Side-chain replacements in a minibinder against Paenibacillus cytochrome c

Target, cytochrome c (possibly one domain of it): MVFAALAACSAGGGTSPATKAPAATAAESNPAYVKAQDIFTANKCISCHGVDLAGKVGPKSNLQKVGSTMSREQIANQIKNGGGGMQPYKNTLSEEEIGLLTDWLGSKK

Starting binder, 93 residues: QLLSEAEIRRHARRFRRIIRNNPDYFAYFARQDPELAEDLRWMLLIFRIFQEELRQGASVEELDADLSVAIYHYRRLIRKARRRGLAREEPLQ

Backbone model:
């Protein structure tokens, strides 16, 4: 399944400094999820998905319940390969970083 | 390490001028190829969101993310247009 409505979450320039996750991160107790939120922010994903994951570019950019609609493998494939305006990250993020994002997003139900 | 608000506004003003000064050029690209039209749509949508968030006082982090993504789509659009022989090599003004 292609995340056709995931727009344009690009890592402009590719070397953006790490920034602290927004207020939504303060609710996370899992250190791996905190790290995943930092990766998400540093790679400009909040442009399309928002700091609250509610989505800024249409209903399909909402990630708040993505773990209920996509498998871990589907989430990881979307991050690696992109699609629907989303850039691929397989050459930008390590497998570990993609795994962290996948686990964190998979927890959103 | 984040750009200051003033730096973001300066880069945004240049980008707005590029959009404003080249409407027929972008319209030409969009007519030639659905992939160019797709990048143009994303570029304009994200820049519009950036402008609204700037008016509303969004954080530097959010503004930087939006501007970066809008410029990413602009660069993809131009790169694809050049590969198709539709665009000159010089940067737009």
């Amino acid at each position: 399944m292609v995340f056709a409505a995931l727009a344009a979450c690009s890592a402009g320039g590719g070397t953006s400094p790490a920034t602290k996750a927004p207020a939504a991160t303060a609710a996370e107790s899992n250190p791996a999820y905190v790290k995943a939120q930092d990766i998400f922010t540093a790679n400009k994903c909040i442009s399309c998905h928002g700091v609250d994951l509610a989505g800024k570019v249409g209903p399909k950019s909402n990630l708040q319940k993505v773990g209920s609609t996509m498998s871990r493998e589907q989430i990881a494939n979307q991050i690696k390969n992109g699609g629907g305006g989303m850039q691929p990250y397989k050459n930008t993020l390590s497998e570990e970083e993609i795994g962290l994002l996948t686990d964190w997003l998979g927890s959103k139900k | 390490q984040l750009l200051s608000e003033a730096e973001i506004r300066r880069h945004a003003r240049r980008f707005r001028r590029i959009i404003r000064n080249n409407p027929d050029y972008f319209a030409y690209f969009a007519r030639q190829d659905p992939e160019l039209a797709e990048d143009l749509r994303w570029m304009l949508l994200i820049f519009r969101i950036f402008q609204e968030e700037l008016r509303q006082g969004a954080s530097v982090e959010e503004l930087d993310a939006d501007l970066s993504v809008a410029i990413y789509h602009y660069r993809r659009l131009i790169r694809k247009a050049r590969r198709r022989g539709l665009a000159r090599e010089e940067p737009l003004q």

The site comprised a largely helical stretch of the target from Thr41 to Cys48, and loops bearing Val51, Lys56, Val57 and Gly84 to Tyr89. From binder helix 3, Trp42 and Leu45 rested on target Val57, and Glu53 formed a salt bridge with target Lys56. Binder helix 4 lay across target Lys44, Ile46 and Ser47 and reached Gln87. All structures and outcomes here were predicted by a model, not measured.

1. E62M+Y72F gave a large predicted gain over the start. The pose shifted, and binder position 62 left target Val51 for Ile46 and Lys56, whose hydrocarbon portions plausibly suited methionine better than glutamate. Binder Phe72 kept the tyrosine's contact with target Gln87. Neither replacement was tested alone, and the pair became the working design.

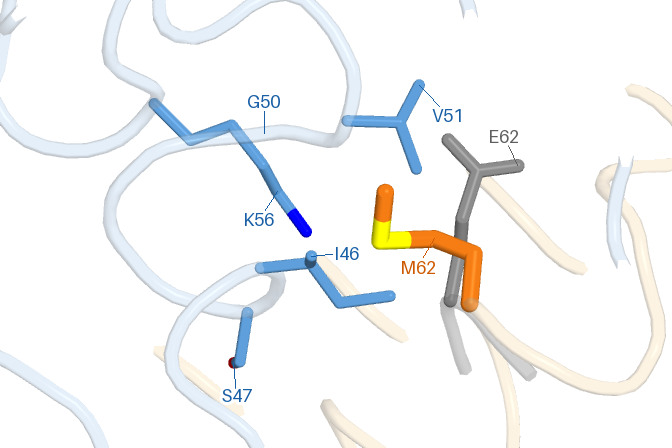
E62M, with the old side chain gray, the new one orange, and target residues including Ile46, Val51 and Lys56 blue. Throughout, dashed lines are the polar contacts of just the one model drawn; the text goes by what most predictions agree on, which may be fewer bonds.

2. W42L+M62I was computed to be strongly unfavorable and was discarded. In a shifted pose, binder Leu42 met target Val57 and Gly85 but lacked the tryptophan's contact with Ala8. Binder Ile62 found no stable partner, suggesting that a shorter, branched chain could not match methionine's reach.

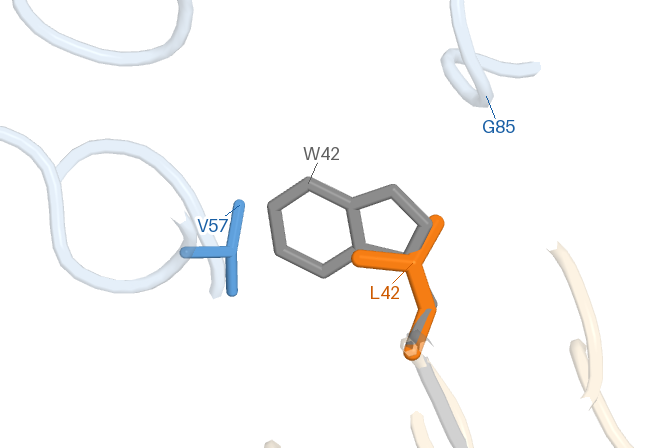
W42L near target Val57 and Gly85, with the old binder laid onto the new pose.

3. L45F+E61D brought a predicted loss and was not kept. The binder moved, with Phe45 on target Val57 as leucine had been. Binder Glu61 had lain against target Thr41 and Ile46, whereas aspartate only grazed Ile46, perhaps because it is one methylene shorter.

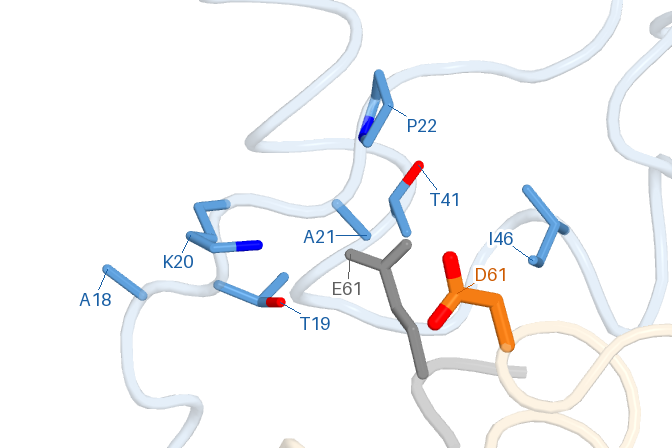
E61D, with target residues including Thr41 and Ile46.

4. A65W+F72V was dropped after a large predicted loss. The binder could not be placed reliably. Its Ala65 had nestled against target Lys44, Ile46 and Ser47, where an indole probably had no room, although valine also removed the ring that had met target Gln87.

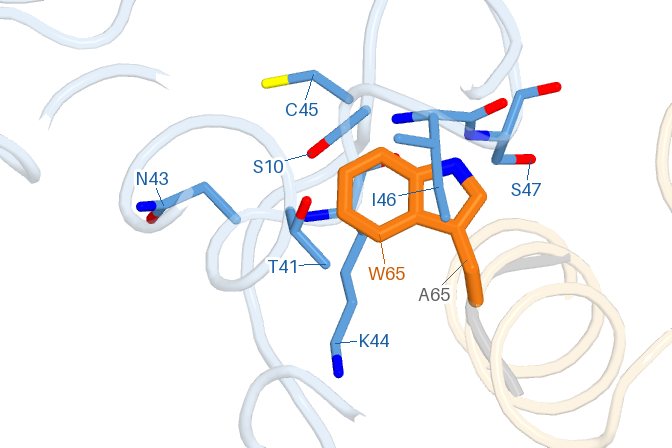
A65W laid onto the earlier pose, near target Lys44, Ile46 and Ser47.

5. D66H+H73Y was computed to be favorable and entered the working design. Binder His66 kept the aspartate's hydrogen bond to target Ser47, and traded a salt bridge with Lys56 for packing against both residues. In the shifted pose, binder Tyr73 hydrogen-bonded to the backbone of target Gly85, where histidine had made no lasting contact. Either the added packing or tyrosine's longer reach could have helped.

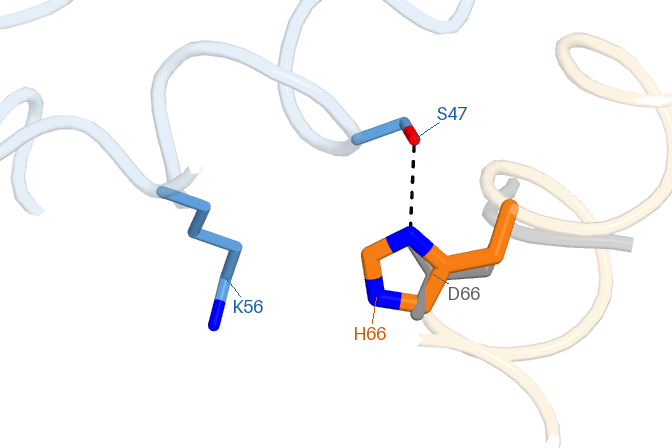
D66H beside target Ser47 and Lys56.

6. E53Q+E61Q produced a large predicted loss and was set aside. No dependable pose emerged. Binder Glu53 had paired with target Lys56, and binder Glu61 had touched target Thr41 and Ile46. Since glutamine is close to glutamate in size, the loss of negative charge near a site with two lysines was a likely cause.

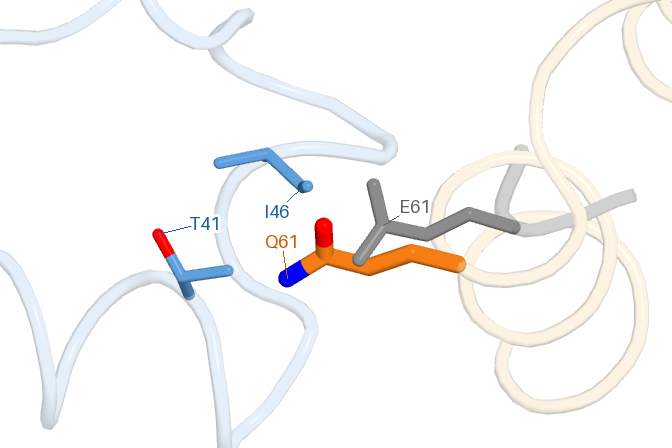
E61Q beside target Thr41 and Ile46.

7. I46D+A65M was computed to be highly unfavorable, so the working design stood. The binder's placement became uncertain. Its own Ile46 had brushed target Ser47, Cys48 and Val57. Aspartate may have been too polar there, and methionine may have overfilled the space around binder position 65.

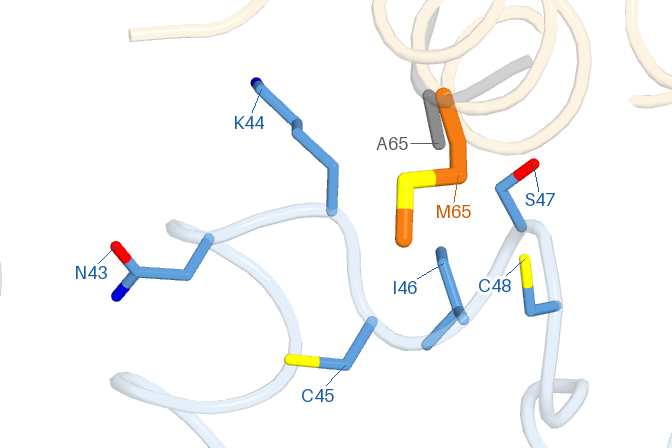
A65M superimposed on the earlier pose, with target Asn43 to Cys48.

8. With I46S+R76V came another large predicted loss, and neither was retained. Binder Ile46 had made only glancing contacts, as had binder Arg76 with target Gly85, Gln87 and Pro88, and their replacements held none steadily. As the pose shifted, binder Ser68 and Val69 came away from target Lys44 and Ser47, respectively. Peripheral residues may therefore have helped to position the central ones.

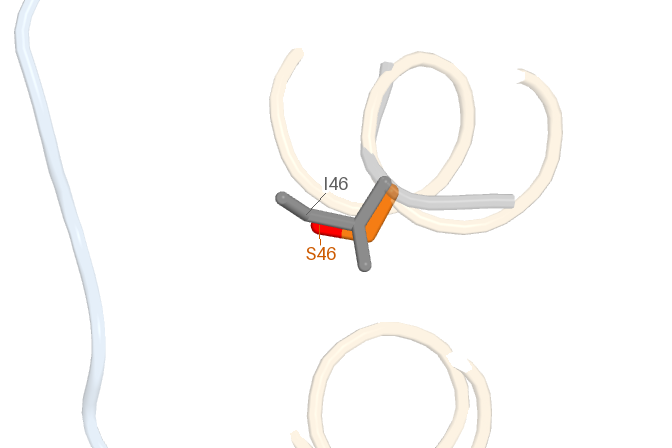
Binder I46S, with the old binder laid onto the new pose and no target residue near enough to draw.

9. I46V+S68N was rejected as a large predicted loss. Binder Ser68 had rested on target Lys44, and valine trimmed just one carbon from binder Ile46, yet the model found no trustworthy pose. The old contacts did not explain so large an effect.

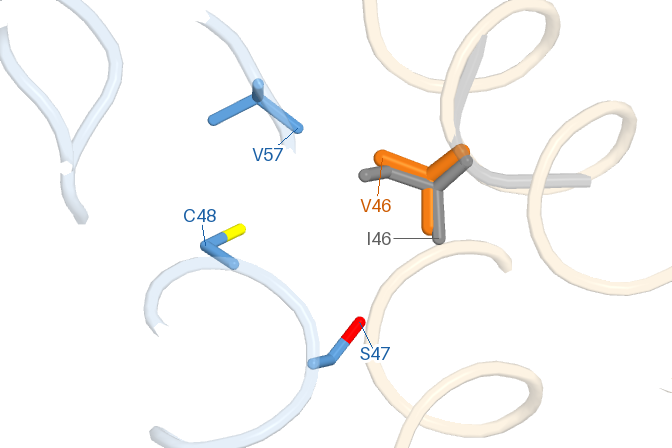
Binder I46V laid onto the earlier pose, near target Ser47, Cys48 and Val57.

10. W42L+A65F was computed to be strongly unfavorable and went no further. The pose was unresolved. Leucine offered less surface where binder Trp42 had covered target Val57 and Gly85, while phenylalanine at binder position 65 probably crowded target Lys44, Ile46 and Ser47.

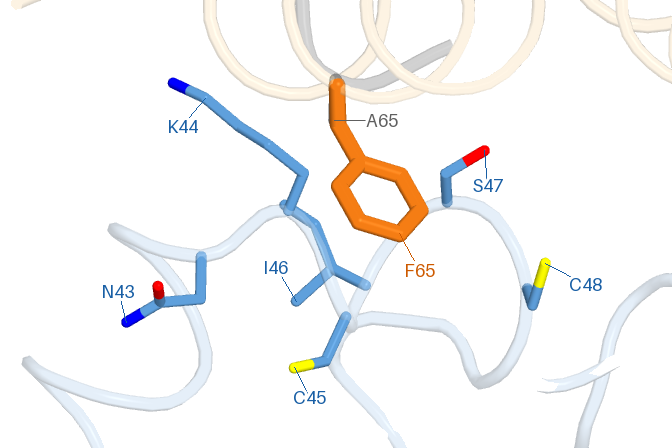
A65F superimposed on the earlier pose, with target Asn43 to Cys48.

11. M62E+H66S led to a large predicted loss, leaving the working design unchanged. Binder Glu62 returned to target Val51, giving up Ile46 and Lys56. Binder Ser66 lost histidine's hydrogen bond and only skimmed target Ser47 and Lys56. A new contact between binder Ile49 and that lysine apparently could not compensate.

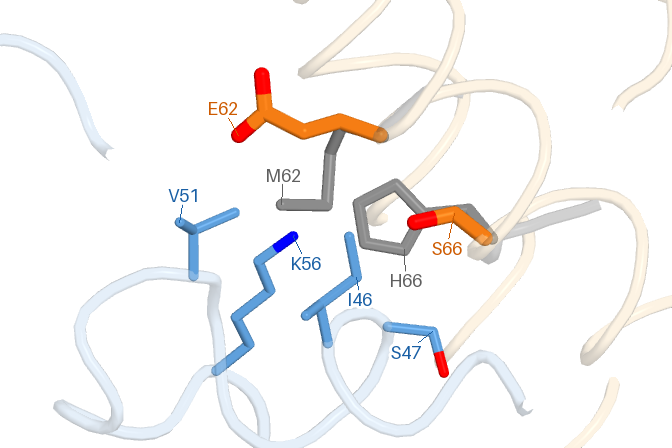
M62E+H66S with target Ile46, Ser47, Val51 and Lys56.

12. For S68T+V69A the predicted loss was again large, and the design was abandoned. Binder Ser68 and Val69 had sat against target Lys44 and Ser47, and no reliable pose survived their replacement. Alanine may have been too short to reach Ser47, and branched threonine may have suited the helix poorly.

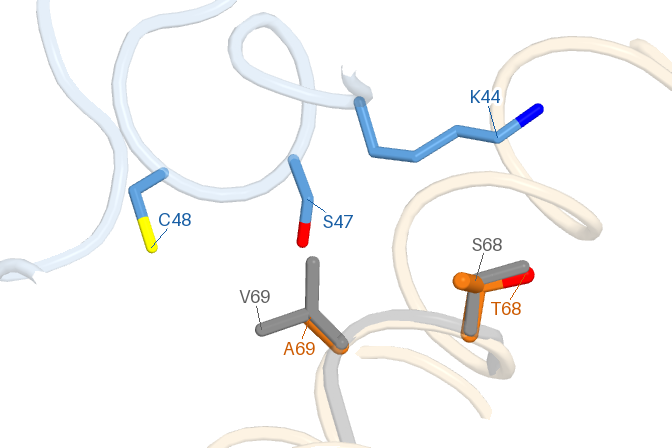
S68T+V69A laid onto the earlier pose, near target Lys44, Ser47 and Cys48.

13. I46H+F72Y was computed to be very unfavorable and was not adopted. Binder His46 gained a hydrogen bond to the backbone of target Gly85, and binder Tyr72 met target Pro88 as well as Gln87. The pose moved, however, and despite other new contacts, binder Trp42, Glu53 and Glu61 lost target Val57, Lys56 and Thr41, respectively. The added interactions seemed to be worth less than those they displaced.

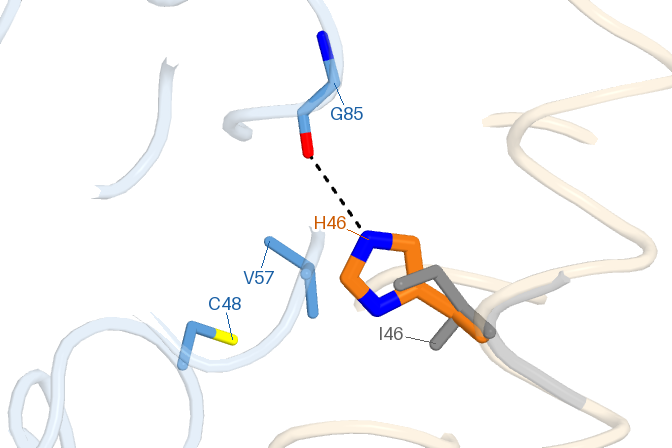
Binder I46H near target Cys48, Val57 and Gly85, with the old binder laid onto the new pose.

14. A65Q+H66L gave a large predicted loss and was discarded. The model could not settle on a pose. Leucine could not supply the side-chain hydrogen bond that binder His66 had made to target Ser47, and glutamine, though polar and flexible, was probably too big for binder position 65.

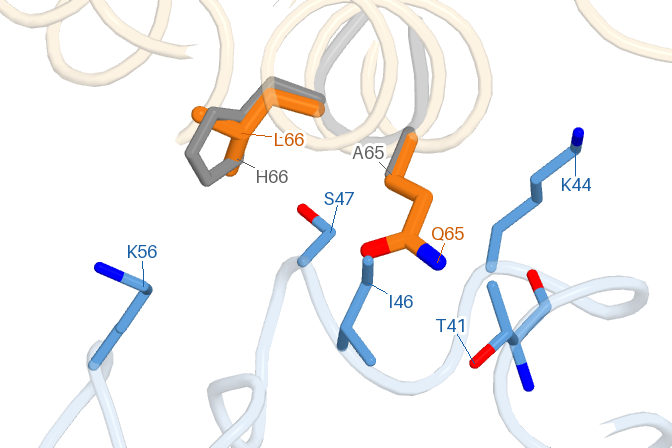
A65Q+H66L laid onto the earlier pose, near target Lys44, Ile46, Ser47 and Lys56.

15. S68F+V69Q yielded a predicted gain and joined the working design. Binder Phe68 lay against target Lys44, as serine had. Where binder Val69 had simply touched target Ser47, glutamine packed against Lys44 too, and hydrogen-bonded to the Lys44 backbone and to Gln87. Its amide, both donor and acceptor, plausibly suited this polar patch, though the phenyl ring may also have contributed.

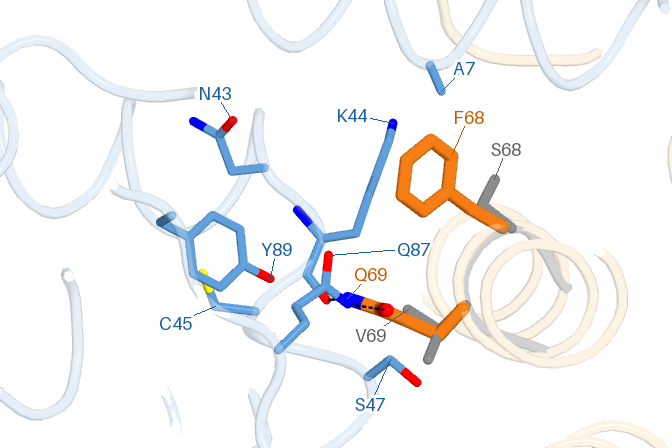
S68F+V69Q near target Lys44, Ser47 and Gln87, with the old binder laid onto the new pose.

16. H11F+W42S was computed to be strongly unfavorable and was not carried forward. No convincing pose was found. Binder His11, in helix 1, had made no consistent target contact, so removing the tryptophan from target Val57 and Gly85 was the likelier cause, although H11F could have disturbed the binder's fold.

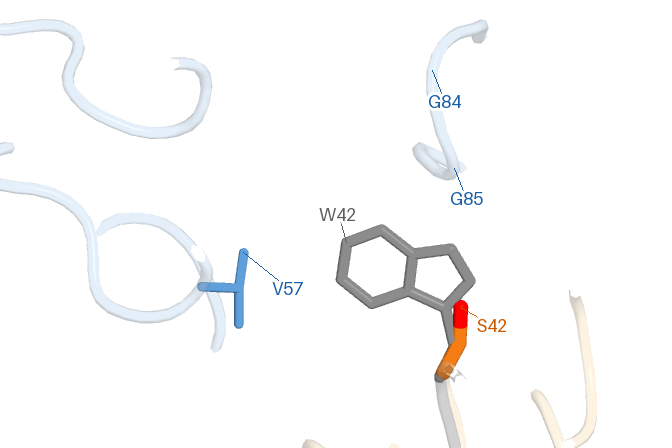
W42S laid onto the earlier pose, near target Val57, Gly84 and Gly85.

The best overall was design 15, which carried E62M+D66H+S68F+V69Q+Y72F+H73Y. It was a large predicted gain over the start, and its interface was modelled with confidence.

Final binder: QLLSEAEIRRHARRFRRIIRNNPDYFAYFARQDPELAEDLRWMLLIFRIFQEELRQGASVEMLDAHLFQAIFYYRRLIRKARRRGLAREEPLQ

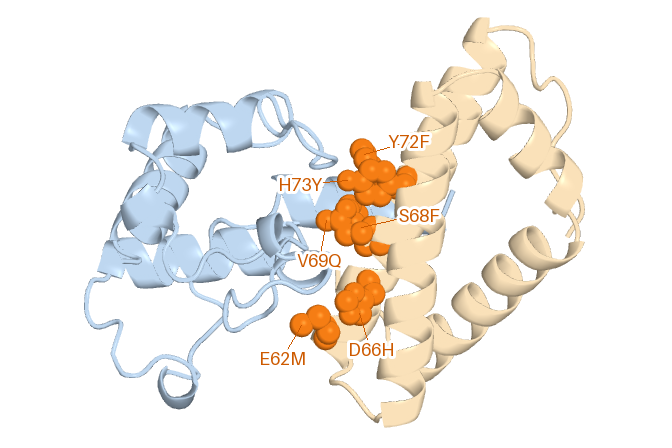
The final complex, with the target pale blue, the binder pale orange, and side chains that differ from the start as orange spheres.

Against this target, the predictions favored a binder whose helix 4 combined close packing with hydrogen bonds. Small Ala65 fitted against target Lys44, Ile46 and Ser47, and long, nonpolar Met62 reached target Ile46 and Lys56. Binder His66, Gln69 and Tyr73 supplied polar groups for target Ser47, Gln87 and the backbones of Lys44 and Gly85, while the binder's aromatic Phe68 and Phe72 lay on target Lys44 and Gln87. On helix 3, the favored designs kept hydrophobic Trp42 and Leu45 over target Val57. They also kept three binder acids: Glu53 and Asp64, paired with target Lys56 and Lys44, and Glu61 against target Thr41.

The predictions argued against enlarging binder Ala65, shrinking Trp42, replacing the binder's Ile46, neutralizing Glu53 and Glu61 together, or giving up the packing at position 62 or the hydrogen bond at position 66. Because replacements always came in pairs, each preference for a single position remained an inference.